User: The target is a DUF2203 domain-containing protein from Phycisphaerae.

Target sequence: MDAFETASLSGLSSVAGRKLFSLAEANRALILVRRVTADMVQAYTHLRQLHDLCRMLESKGRVNEAKKNRQAYTVINERLADLNEELEKIGCEIKDYHLGLVDFPSLFNGKEIFLCWKLGEEQIDHWHAVDEGYTGRRPIADLYHPA

Starting nanobody, numbered sequentially: QVQLVESGGGLVQAGDSLRLSCAASGRTSRIFTMAWFRQAPGKEREFVAAINLNGGSTYYADSVRGRFTISKDNAKNTVNLRMNSLKSEDTAIYYCAASTSIIPEFYPNEDEYDYWGQGTQVTVSS

Backbone model:
């Protein structure tokens, strides 16, 4: 049985209990999601810096300094995991920790799509198909005015 | 707190295909990478393939590149290993592994993986 929904249905599972957002629901969730995502991007930047520092210190034989920084790395890794859990509870998923790119599962005219938001954008204005991998995103206006 | 269960192993003929699955359960929201390792009789356990659960990037050992495909299915935290063109040297116990590190240092290193399954036997007869 293929899981498909009309555009008016939200919260219905398609396969794995995944929440489906209307555009309005996803934009309301952005109040919390933008704050969580901003924290994730900042923490990820810090995590990469610690990771690179640990590798450099180990390569130079500075073992005690590397151990100290690895402890800090572990703390930040746990914080990022906590933040990722918050997004999962909301029902969305971060796709790029550097840019703060977040996908919201959704339906448009019975077809599953991802509503796509990037940290810094005022609202959700983009989408992509579920099968487009790491491809680019398109304006939501394109759903109403296809090629 | 995470349990990994492999399935899909068995006895096949050289040239056949086989699909292994690994299901993760428990506190899986903290798992960022899943991988397959294998251990042939009398040999050290070796890396086979890995996938980042965010974004889906994949990595393969040279010995399996082009023949094996690791993928994430519709269920989060379930990964598959499709093994094509199997050879007798692919005979091994295949282990699923999972990492809590968001930036793993080196995917083939067993020390990057915090959780391990019990393994599933794959036997390729000539």
């Amino acid at each position: 049985m293929d899981a498909f929904e009309t555009a008016s249905l939200s919260g219905l599972s398609s396969v794995a209990g995944r929440k489906l957002f209307s555009l309005a629901e996803a934009n309301r969730a952005l109040i919390l999601v933008r704050r969580v995502t901003a924290d994730m991007v900042q923490a990820y930047t810090h995590l990469r810096q610690l990771h690179d520092l640990c590798r450099m210190l180990e390569s130079k034989g500075r073992v005690n300094e590397a151990k100290k920084n690895r402890q800090a790395y572990t703390v930040i890794n746990e914080r990022l995991a906590d933040l990722n859990e918050e997004l999962e509870k909301i029902g969305c998923e971060i796709k790029d920790y550097h840019l703060g790119l977040v996908d919201f599962p959704s339906l448009f005219n019975g077809k599953e799509i991802f509503l796509c938001w990037k940290l810094g954008e005022e609202q959700i204005d983009h989408w992509h198909a579920v099968d487009e991998g790491y491809t680019g995103r398109r304006p939501i206006a394109d759903l109403y005015h296809p090629a | 707190q995470v349990q990994l269960v492999e399935s899909g192993g068995g006895l096949v003929q050289a040239g056949d295909s086989l699909r292994l699955s690994c299901a993760a359960s428990g506190r899986t929201s903290r798992i960022f990478t899943m991988a397959w390792f294998r251990q042939a009789p009398g040999k050290e356990r070796e890396f086979v393939a890995a996938i980042n659960l965010n974004g889906g990037s994949t990595y393969y050992a040279d010995s399996v590149r082009g023949r094996f495909t690791i993928s994430k299915d519709n269920a989060k935290n379930t990964v598959n290993l499709r093994m094509n063109s199997l050879k007798s040297e692919d005979t091994a116990i295949y282990y699923c592994a999972a990492s809590t590190s968001i930036i793993p240092e080196f995917y083939p290193n067993e020390d990057e993986y915090d959780y391990w399954g019990q393994g599933t036997q794959v036997t390729v007869s000539s």

Advisor: Every structure and change in binding described here is computed, not measured.

User: In the binder's CDR3, Ser101 grazes the target, Ile102 packs against target Tyr44, Leu47, Asn77 and Leu80, and Glu105 bonds to target Arg55 and Arg70. Should I expect Ser101→Arg/Ile102→Thr/Glu105→Pro to boost binding?

Advisor: No, expect a steep decline. No reliable pose emerges. Losing both a hydrophobic side chain and a salt bridge may be responsible.

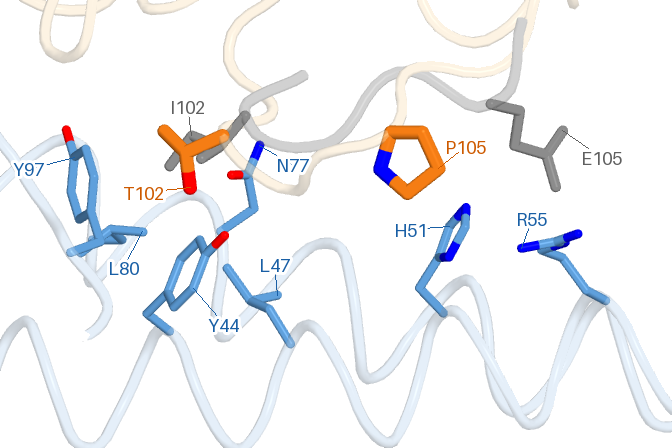
Ile102→Thr/Glu105→Pro near target Tyr44, Leu47 and Arg55, with old side chains gray, new ones orange and target residues blue. Each close-up shows one of several predicted models, with close polar atoms joined by dashes; the text counts only contacts that most of the models share.

User: CDR1's Arg30 forms salt bridges with target Glu78, Asp82 and Glu85, and CDR2's Asn54 hydrogen-bonds to target Tyr97. Is the Arg30→Tyr/Asn54→Gln/Ile102→Leu variant a stronger binder than the starting design?

Advisor: No, it is predicted to be far weaker. Its placement is uncertain, though removing a positive charge opposite three acids plausibly hurts.

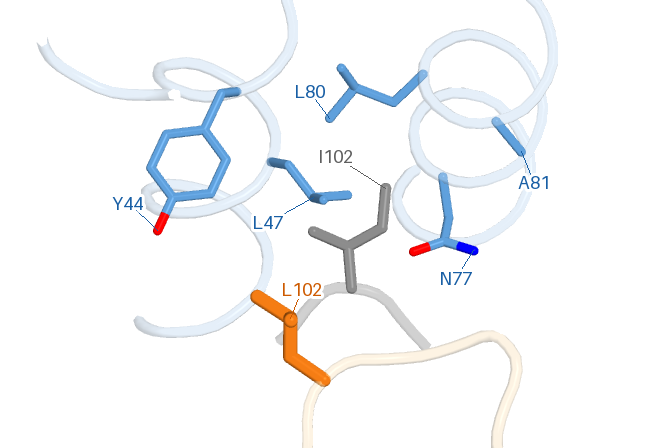
Ile102→Leu, overlaid on the earlier pose, near target Tyr44 and Leu80.

User: CDR1's Phe32 rests against target Ala81 and Asn84. Would Phe32→Leu/Asn54→Arg/Ser101→Glu likely compromise the binder's hold?

Advisor: Yes, a severe loss is predicted. Without a dependable pose, contacts cannot explain it.

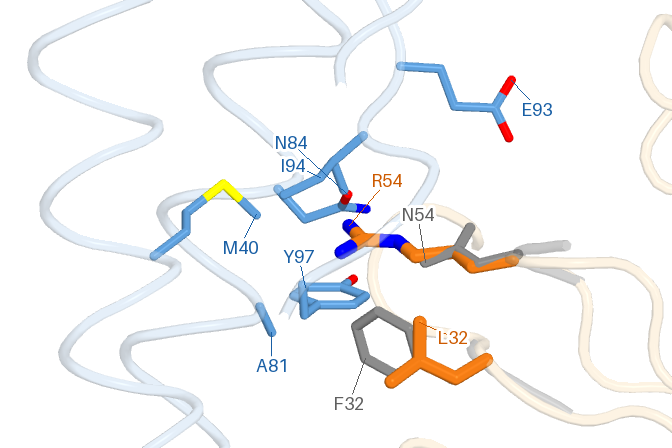
Phe32→Leu/Asn54→Arg, overlaid on the earlier pose, near target Asn84 and Tyr97.

User: In CDR3, Ser101 only brushes target Tyr73 and Asn77, and Pro104 brushes target His51. Can Ser101→Glu/Pro104→Phe be regarded as beneficial for engagement?

Advisor: Yes, it is predicted to be beneficial and becomes the incumbent. Glu101 packs against target Asn77, while Phe104 nestles among target Tyr44, Leu47, Arg48, His51 and Tyr73. The large ring probably fills a helical surface that proline hardly reaches, though this round does not separate the mutations.

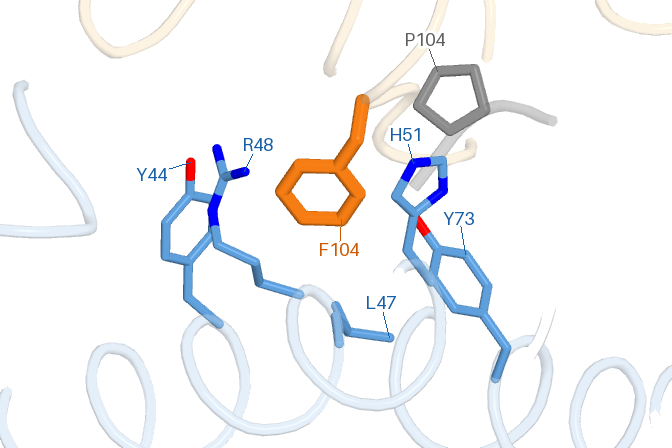
Pro104→Phe near target Tyr44, His51 and Tyr73, with the old binder overlaid on the new pose.

User: Does Phe104→Ile, replacing that ring, leave binding intact?

Advisor: No, it impairs predicted binding. Ile104 keeps target Arg48 and His51 but loses Tyr44, Leu47 and Tyr73, suggesting that the site needs the ring's reach as well as its hydrophobicity.

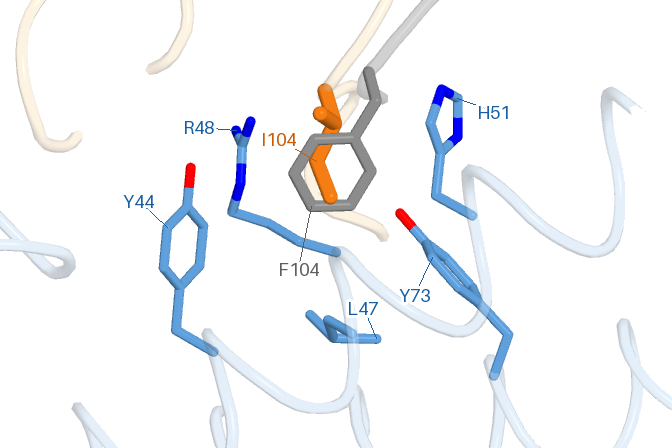
Phe104→Ile beside target Tyr44, Arg48 and His51.

User: Should I expect a boost from Arg30→Tyr/Phe104→Lys, replacing the binder's salt-bridging arginine and the same ring?

Advisor: No, expect a decline. Tyr30 hydrogen-bonds to target Asp82 but cannot form salt bridges, and Lys104 finds no stable partner. Either loss could contribute.

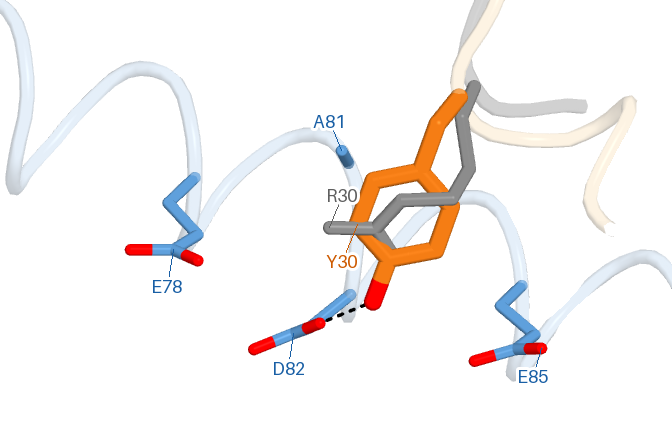
Arg30→Tyr facing target Glu78, Asp82 and Glu85.

User: Arg30→Lys keeps the binder's charge opposite those three target acids. Is this variant stronger than the incumbent?

Advisor: No, it is modelled as weaker. Lys30 merely skims target Ala81, and all three bridges disappear. Arginine's longer reach and broad guanidinium group probably engage several carboxylates in a way lysine cannot.

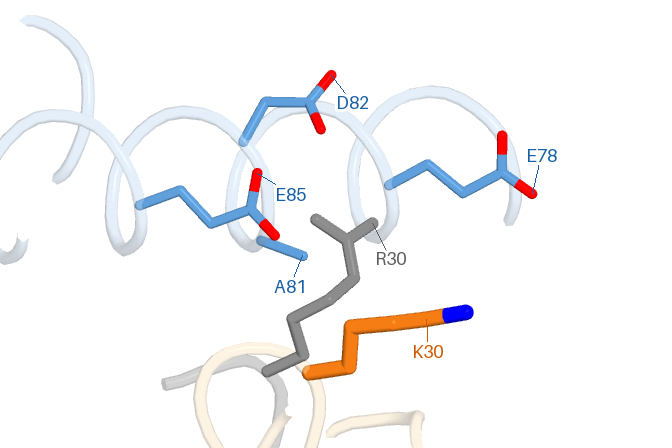
Arg30→Lys near target Glu78, Ala81, Asp82 and Glu85.

User: Binder Asn54 now hydrogen-bonds to target Ile94 and Tyr97, and binder Glu101 leans on target Asn77. Would Arg30→Pro/Asn54→Trp/Glu101→Met likely compromise the hold?

Advisor: Yes, the predicted hold is much weaker. Trp54 and Met101 each pack against the target, but Pro30 retains only target Ala81, and binder Arg27 loses its bridge to target Glu85. The added packing apparently cannot offset the disruption in CDR1.

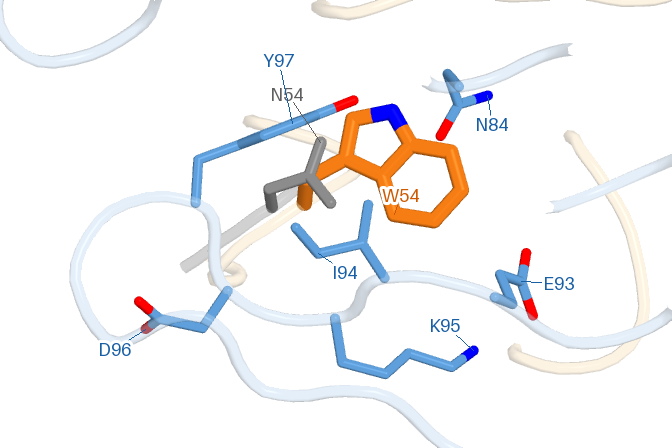
Asn54→Trp beside target Glu93, Ile94 and Tyr97.

User: Next to Glu101, binder Ile102 contacts target Tyr44, Leu80 and Tyr97. Can Glu101→Gly/Ile102→Leu be regarded as beneficial?

Advisor: No, it is computed to be detrimental. Gly101 hardly reaches target Asn77, Leu102 trades target Tyr97 for Leu47, and binder Thr100 loses its backbone hydrogen bond to Asn77. Glycine may loosen the loop, or leucine may shift it.

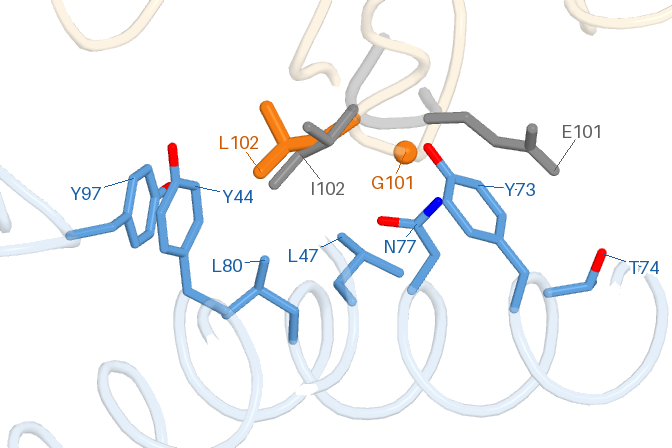
Glu101→Gly/Ile102→Leu near target Tyr44, Leu47 and Asn77.

User: Binder Phe32 now sits against target Leu80, Ala81 and Tyr97, and CDR3's Thr100 makes that bond to target Asn77. Does Phe32→Leu/Thr100→Asp leave binding intact?

Advisor: No, predicted binding suffers. Both new residues make only glancing contact, so the lost ring packing and backbone bond are plausible causes.

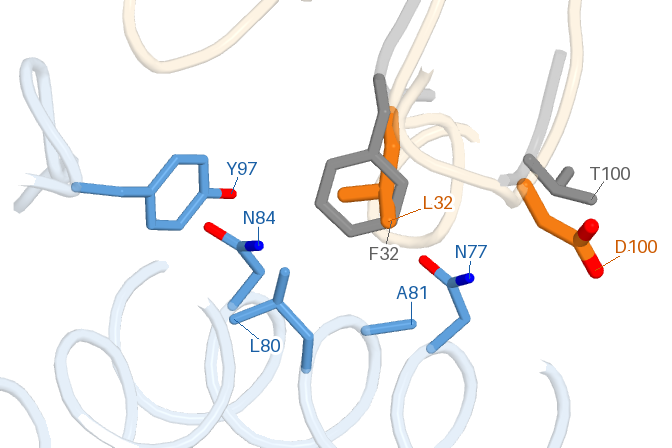
Phe32→Leu/Thr100→Asp near target Asn77, Leu80 and Tyr97.

User: In the incumbent, CDR3's Ile103 has no lasting target contact. Should I expect Ile103→Asp to boost binding?

Advisor: Yes, a boost is predicted, and the mutation is kept. Asp103 only grazes target His51 and Tyr73, but binder Tyr107 gains a hydrogen bond and packing with target Arg55. The benefit may be indirect, with a polar residue better suiting this loop position.

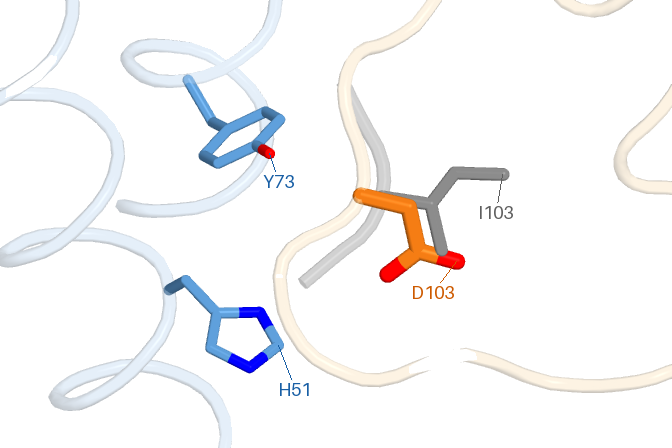
Ile103→Asp beside target His51 and Tyr73.

User: CDR1's Ser29 hydrogen-bonds to target Asn84 and Glu88. Is Ser29→Leu/Phe104→Lys/Tyr107→Arg, which also replaces those two CDR3 rings, stronger than the incumbent?

Advisor: No, it is predicted to be far weaker. No trustworthy pose results. Losing Phe104 probably contributes, given the earlier rounds.

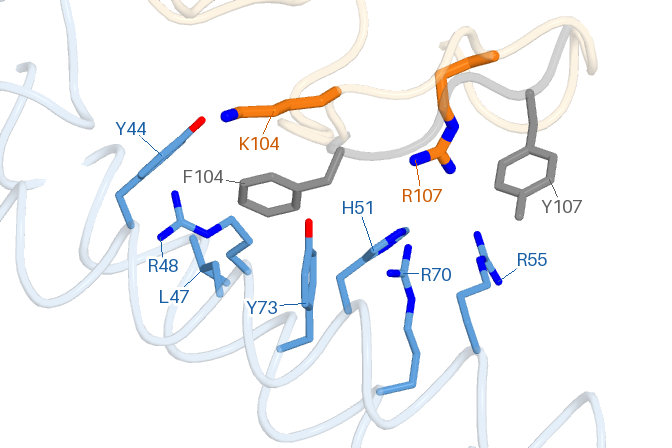
Phe104→Lys/Tyr107→Arg, overlaid on the earlier pose, near target His51 and Arg55.

User: Would Phe32→Thr/Phe104→Ser, replacing the binder's rings against target Leu80 and Tyr44 respectively, likely compromise the hold?

Advisor: Yes, expect a large loss. The binder cannot be placed with confidence, perhaps because small polar side chains leave both hydrophobic patches uncovered.

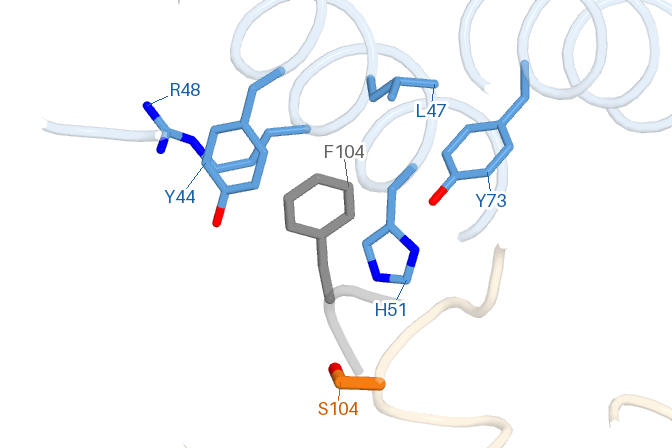
Phe104→Ser, overlaid on the earlier pose, near target Tyr44, Leu47 and Tyr73.

User: Binder Asn54 currently touches target Asp96 and Tyr97, and binder Ile102 touches target Tyr44 and Tyr97. Can Asn54→Ala/Ile102→Val/Phe104→Ser be regarded as beneficial?

Advisor: No, it is predicted to be detrimental. Ala54 and Val102 both pack against target Tyr44, but Ser104 holds nothing steadily, and binder Tyr107 leaves target Arg55. The missing ring is again a likely cause.

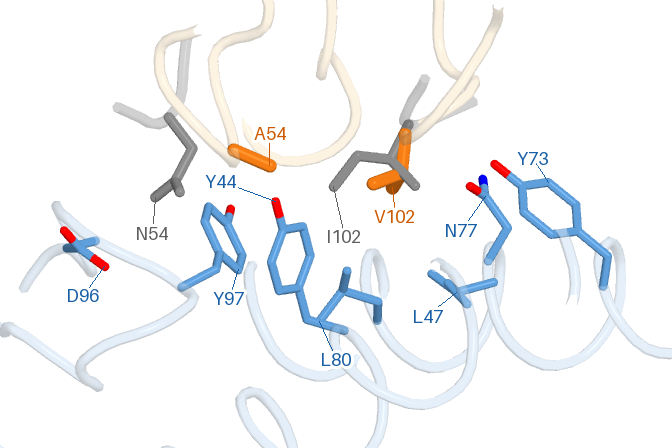
Asn54→Ala/Ile102→Val near target Tyr44, Asn77 and Tyr97.

User: CDR2's Gly55 pairs backbones with target Lys95, while the backbones of binder Thr100 and Ile102 bond to target Asn77. Does Gly55→Ser/Thr100→Leu/Ile102→Val leave binding intact?

Advisor: Yes, and predicted binding improves, so all three carry forward. Ser55 gives up the Lys95 bond, but Leu100 and Val102 keep their backbone bonds. Val102 packs against target Tyr44 and Leu47, and binder Asn54 gains a hydrogen bond to Tyr44. The loops may settle better around that tyrosine, though no single mutation can take the credit.

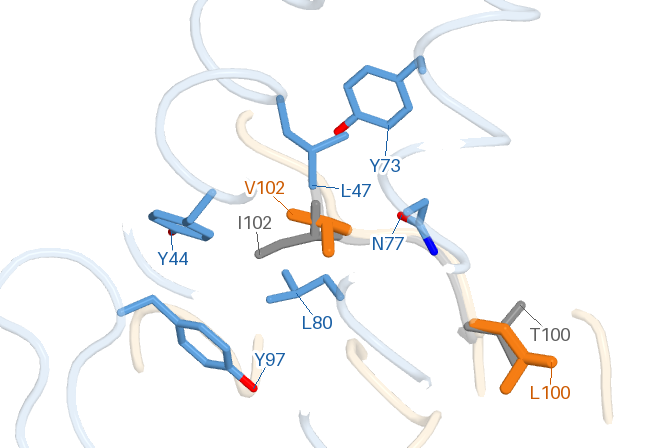
Thr100→Leu/Ile102→Val near target Tyr44, Leu47 and Asn77.

User: CDR1's Ile31 makes no persistent target contact. Is the Ile31→Leu variant stronger than the incumbent?

Advisor: No, it is computed to be weaker. Leu31 also lacks a partner, and binder Ser29 loses packing against target Glu85. The contacts explain little, although isoleucine may support the loop's shape.

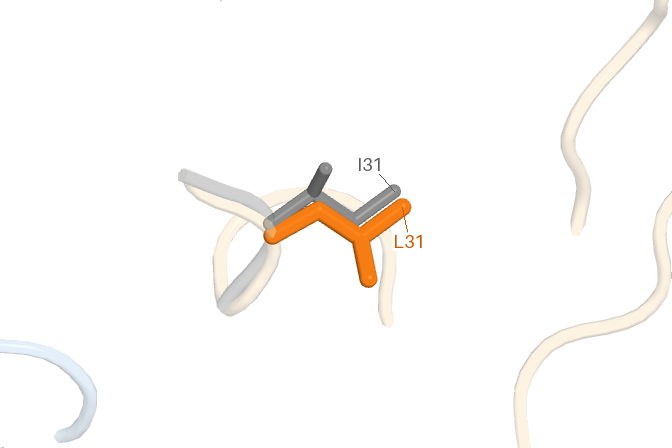
Ile31→Leu, with no target residue close enough to draw.

User: Binder Glu101 now lies against target Tyr73, and Val102 against target Tyr44 and Leu47. Would Glu101→Ile/Val102→Thr likely compromise the hold?

Advisor: Yes, the predicted loss is large. There is no reliable pose to inspect. Threonine resembles valine in shape, but its hydroxyl may be costly to bury, and the mutation at 101 could also matter.

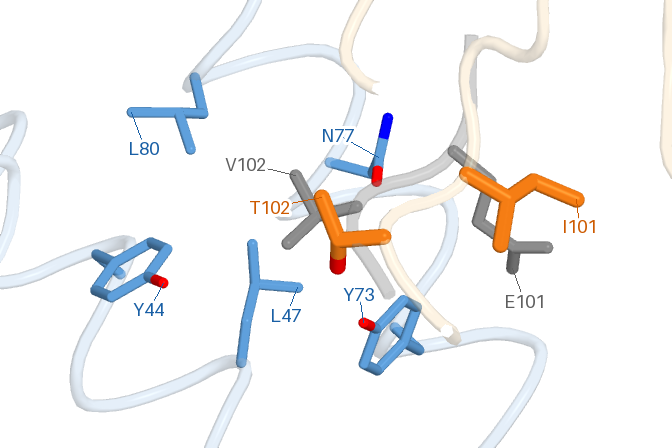
Glu101→Ile/Val102→Thr, overlaid on the earlier pose, near target Tyr44, Leu47 and Tyr73.

User: In CDR3, Asp103 skims target Tyr73, and Tyr107 now only brushes target His51 and Arg55. Can Asp103→Thr/Tyr107→Lys be regarded as beneficial?

Advisor: Yes, a benefit is predicted, making this the incumbent. Thr103 still skims target Tyr73, Lys107 has no stable partner, and binder Val102 gains packing against target Asn77. These small shifts do not clearly explain the gain.

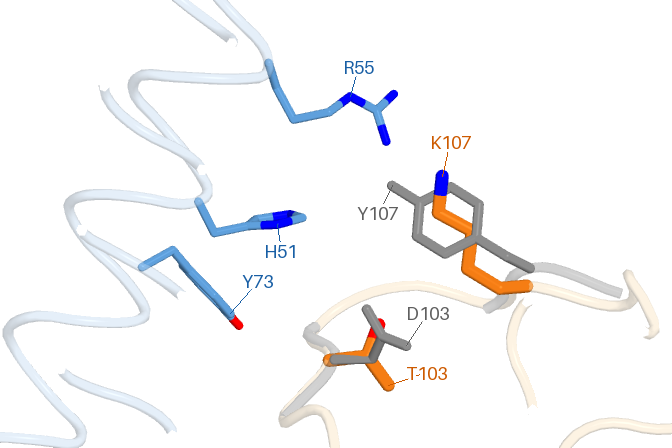
Asp103→Thr/Tyr107→Lys near target His51, Arg55 and Tyr73.

User: Which design is best overall?

Advisor: The one carrying Gly55→Ser/Thr100→Leu/Ser101→Glu/Ile102→Val/Ile103→Thr/Pro104→Phe/Tyr107→Lys. It is predicted to bind far better than the start, with a confidently modelled interface.

Final sequence: QVQLVESGGGLVQAGDSLRLSCAASGRTSRIFTMAWFRQAPGKEREFVAAINLNSGSTYYADSVRGRFTISKDNAKNTVNLRMNSLKSEDTAIYYCAASLEVTFEFKPNEDEYDYWGQGTQVTVSS

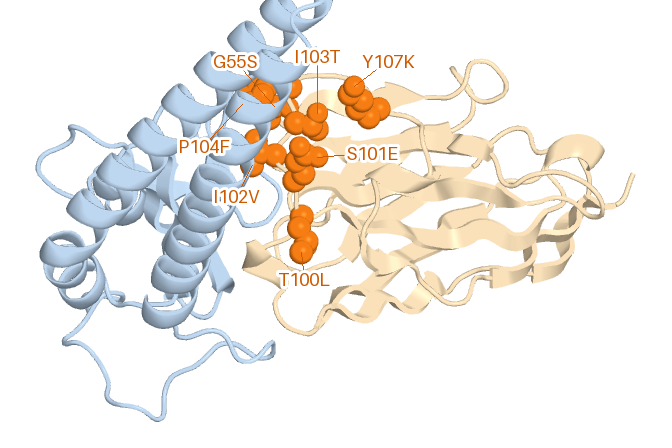
The final complex, with the target pale blue, the binder pale orange and side chains that differ from the start as orange spheres.

User: What does this target want from a binder?

Advisor: The predictions most clearly favor arginine at binder position 30, spanning target Glu78, Asp82 and Glu85, and phenylalanine at 104, among target Tyr44, Leu47, Arg48, His51 and Tyr73. Even replacements of similar charge or hydrophobicity fall short.

With less certainty, since these positions change only in combination, they favor a compact hydrophobic residue at 102, an aromatic ring at 32 against target Leu80 and Tyr97, and hydrogen-bonding serine and asparagine at 29 and 54. Backbone bonds from binder positions 100 and 102 to target Asn77 persist in every incumbent.

At the binder's margins, they favor keeping Ile31 and placing a small polar residue at 103. They argue against lysine or small side chains at 104, against giving up the salt bridges at 30 and, more tentatively, against threonine or leucine at 102.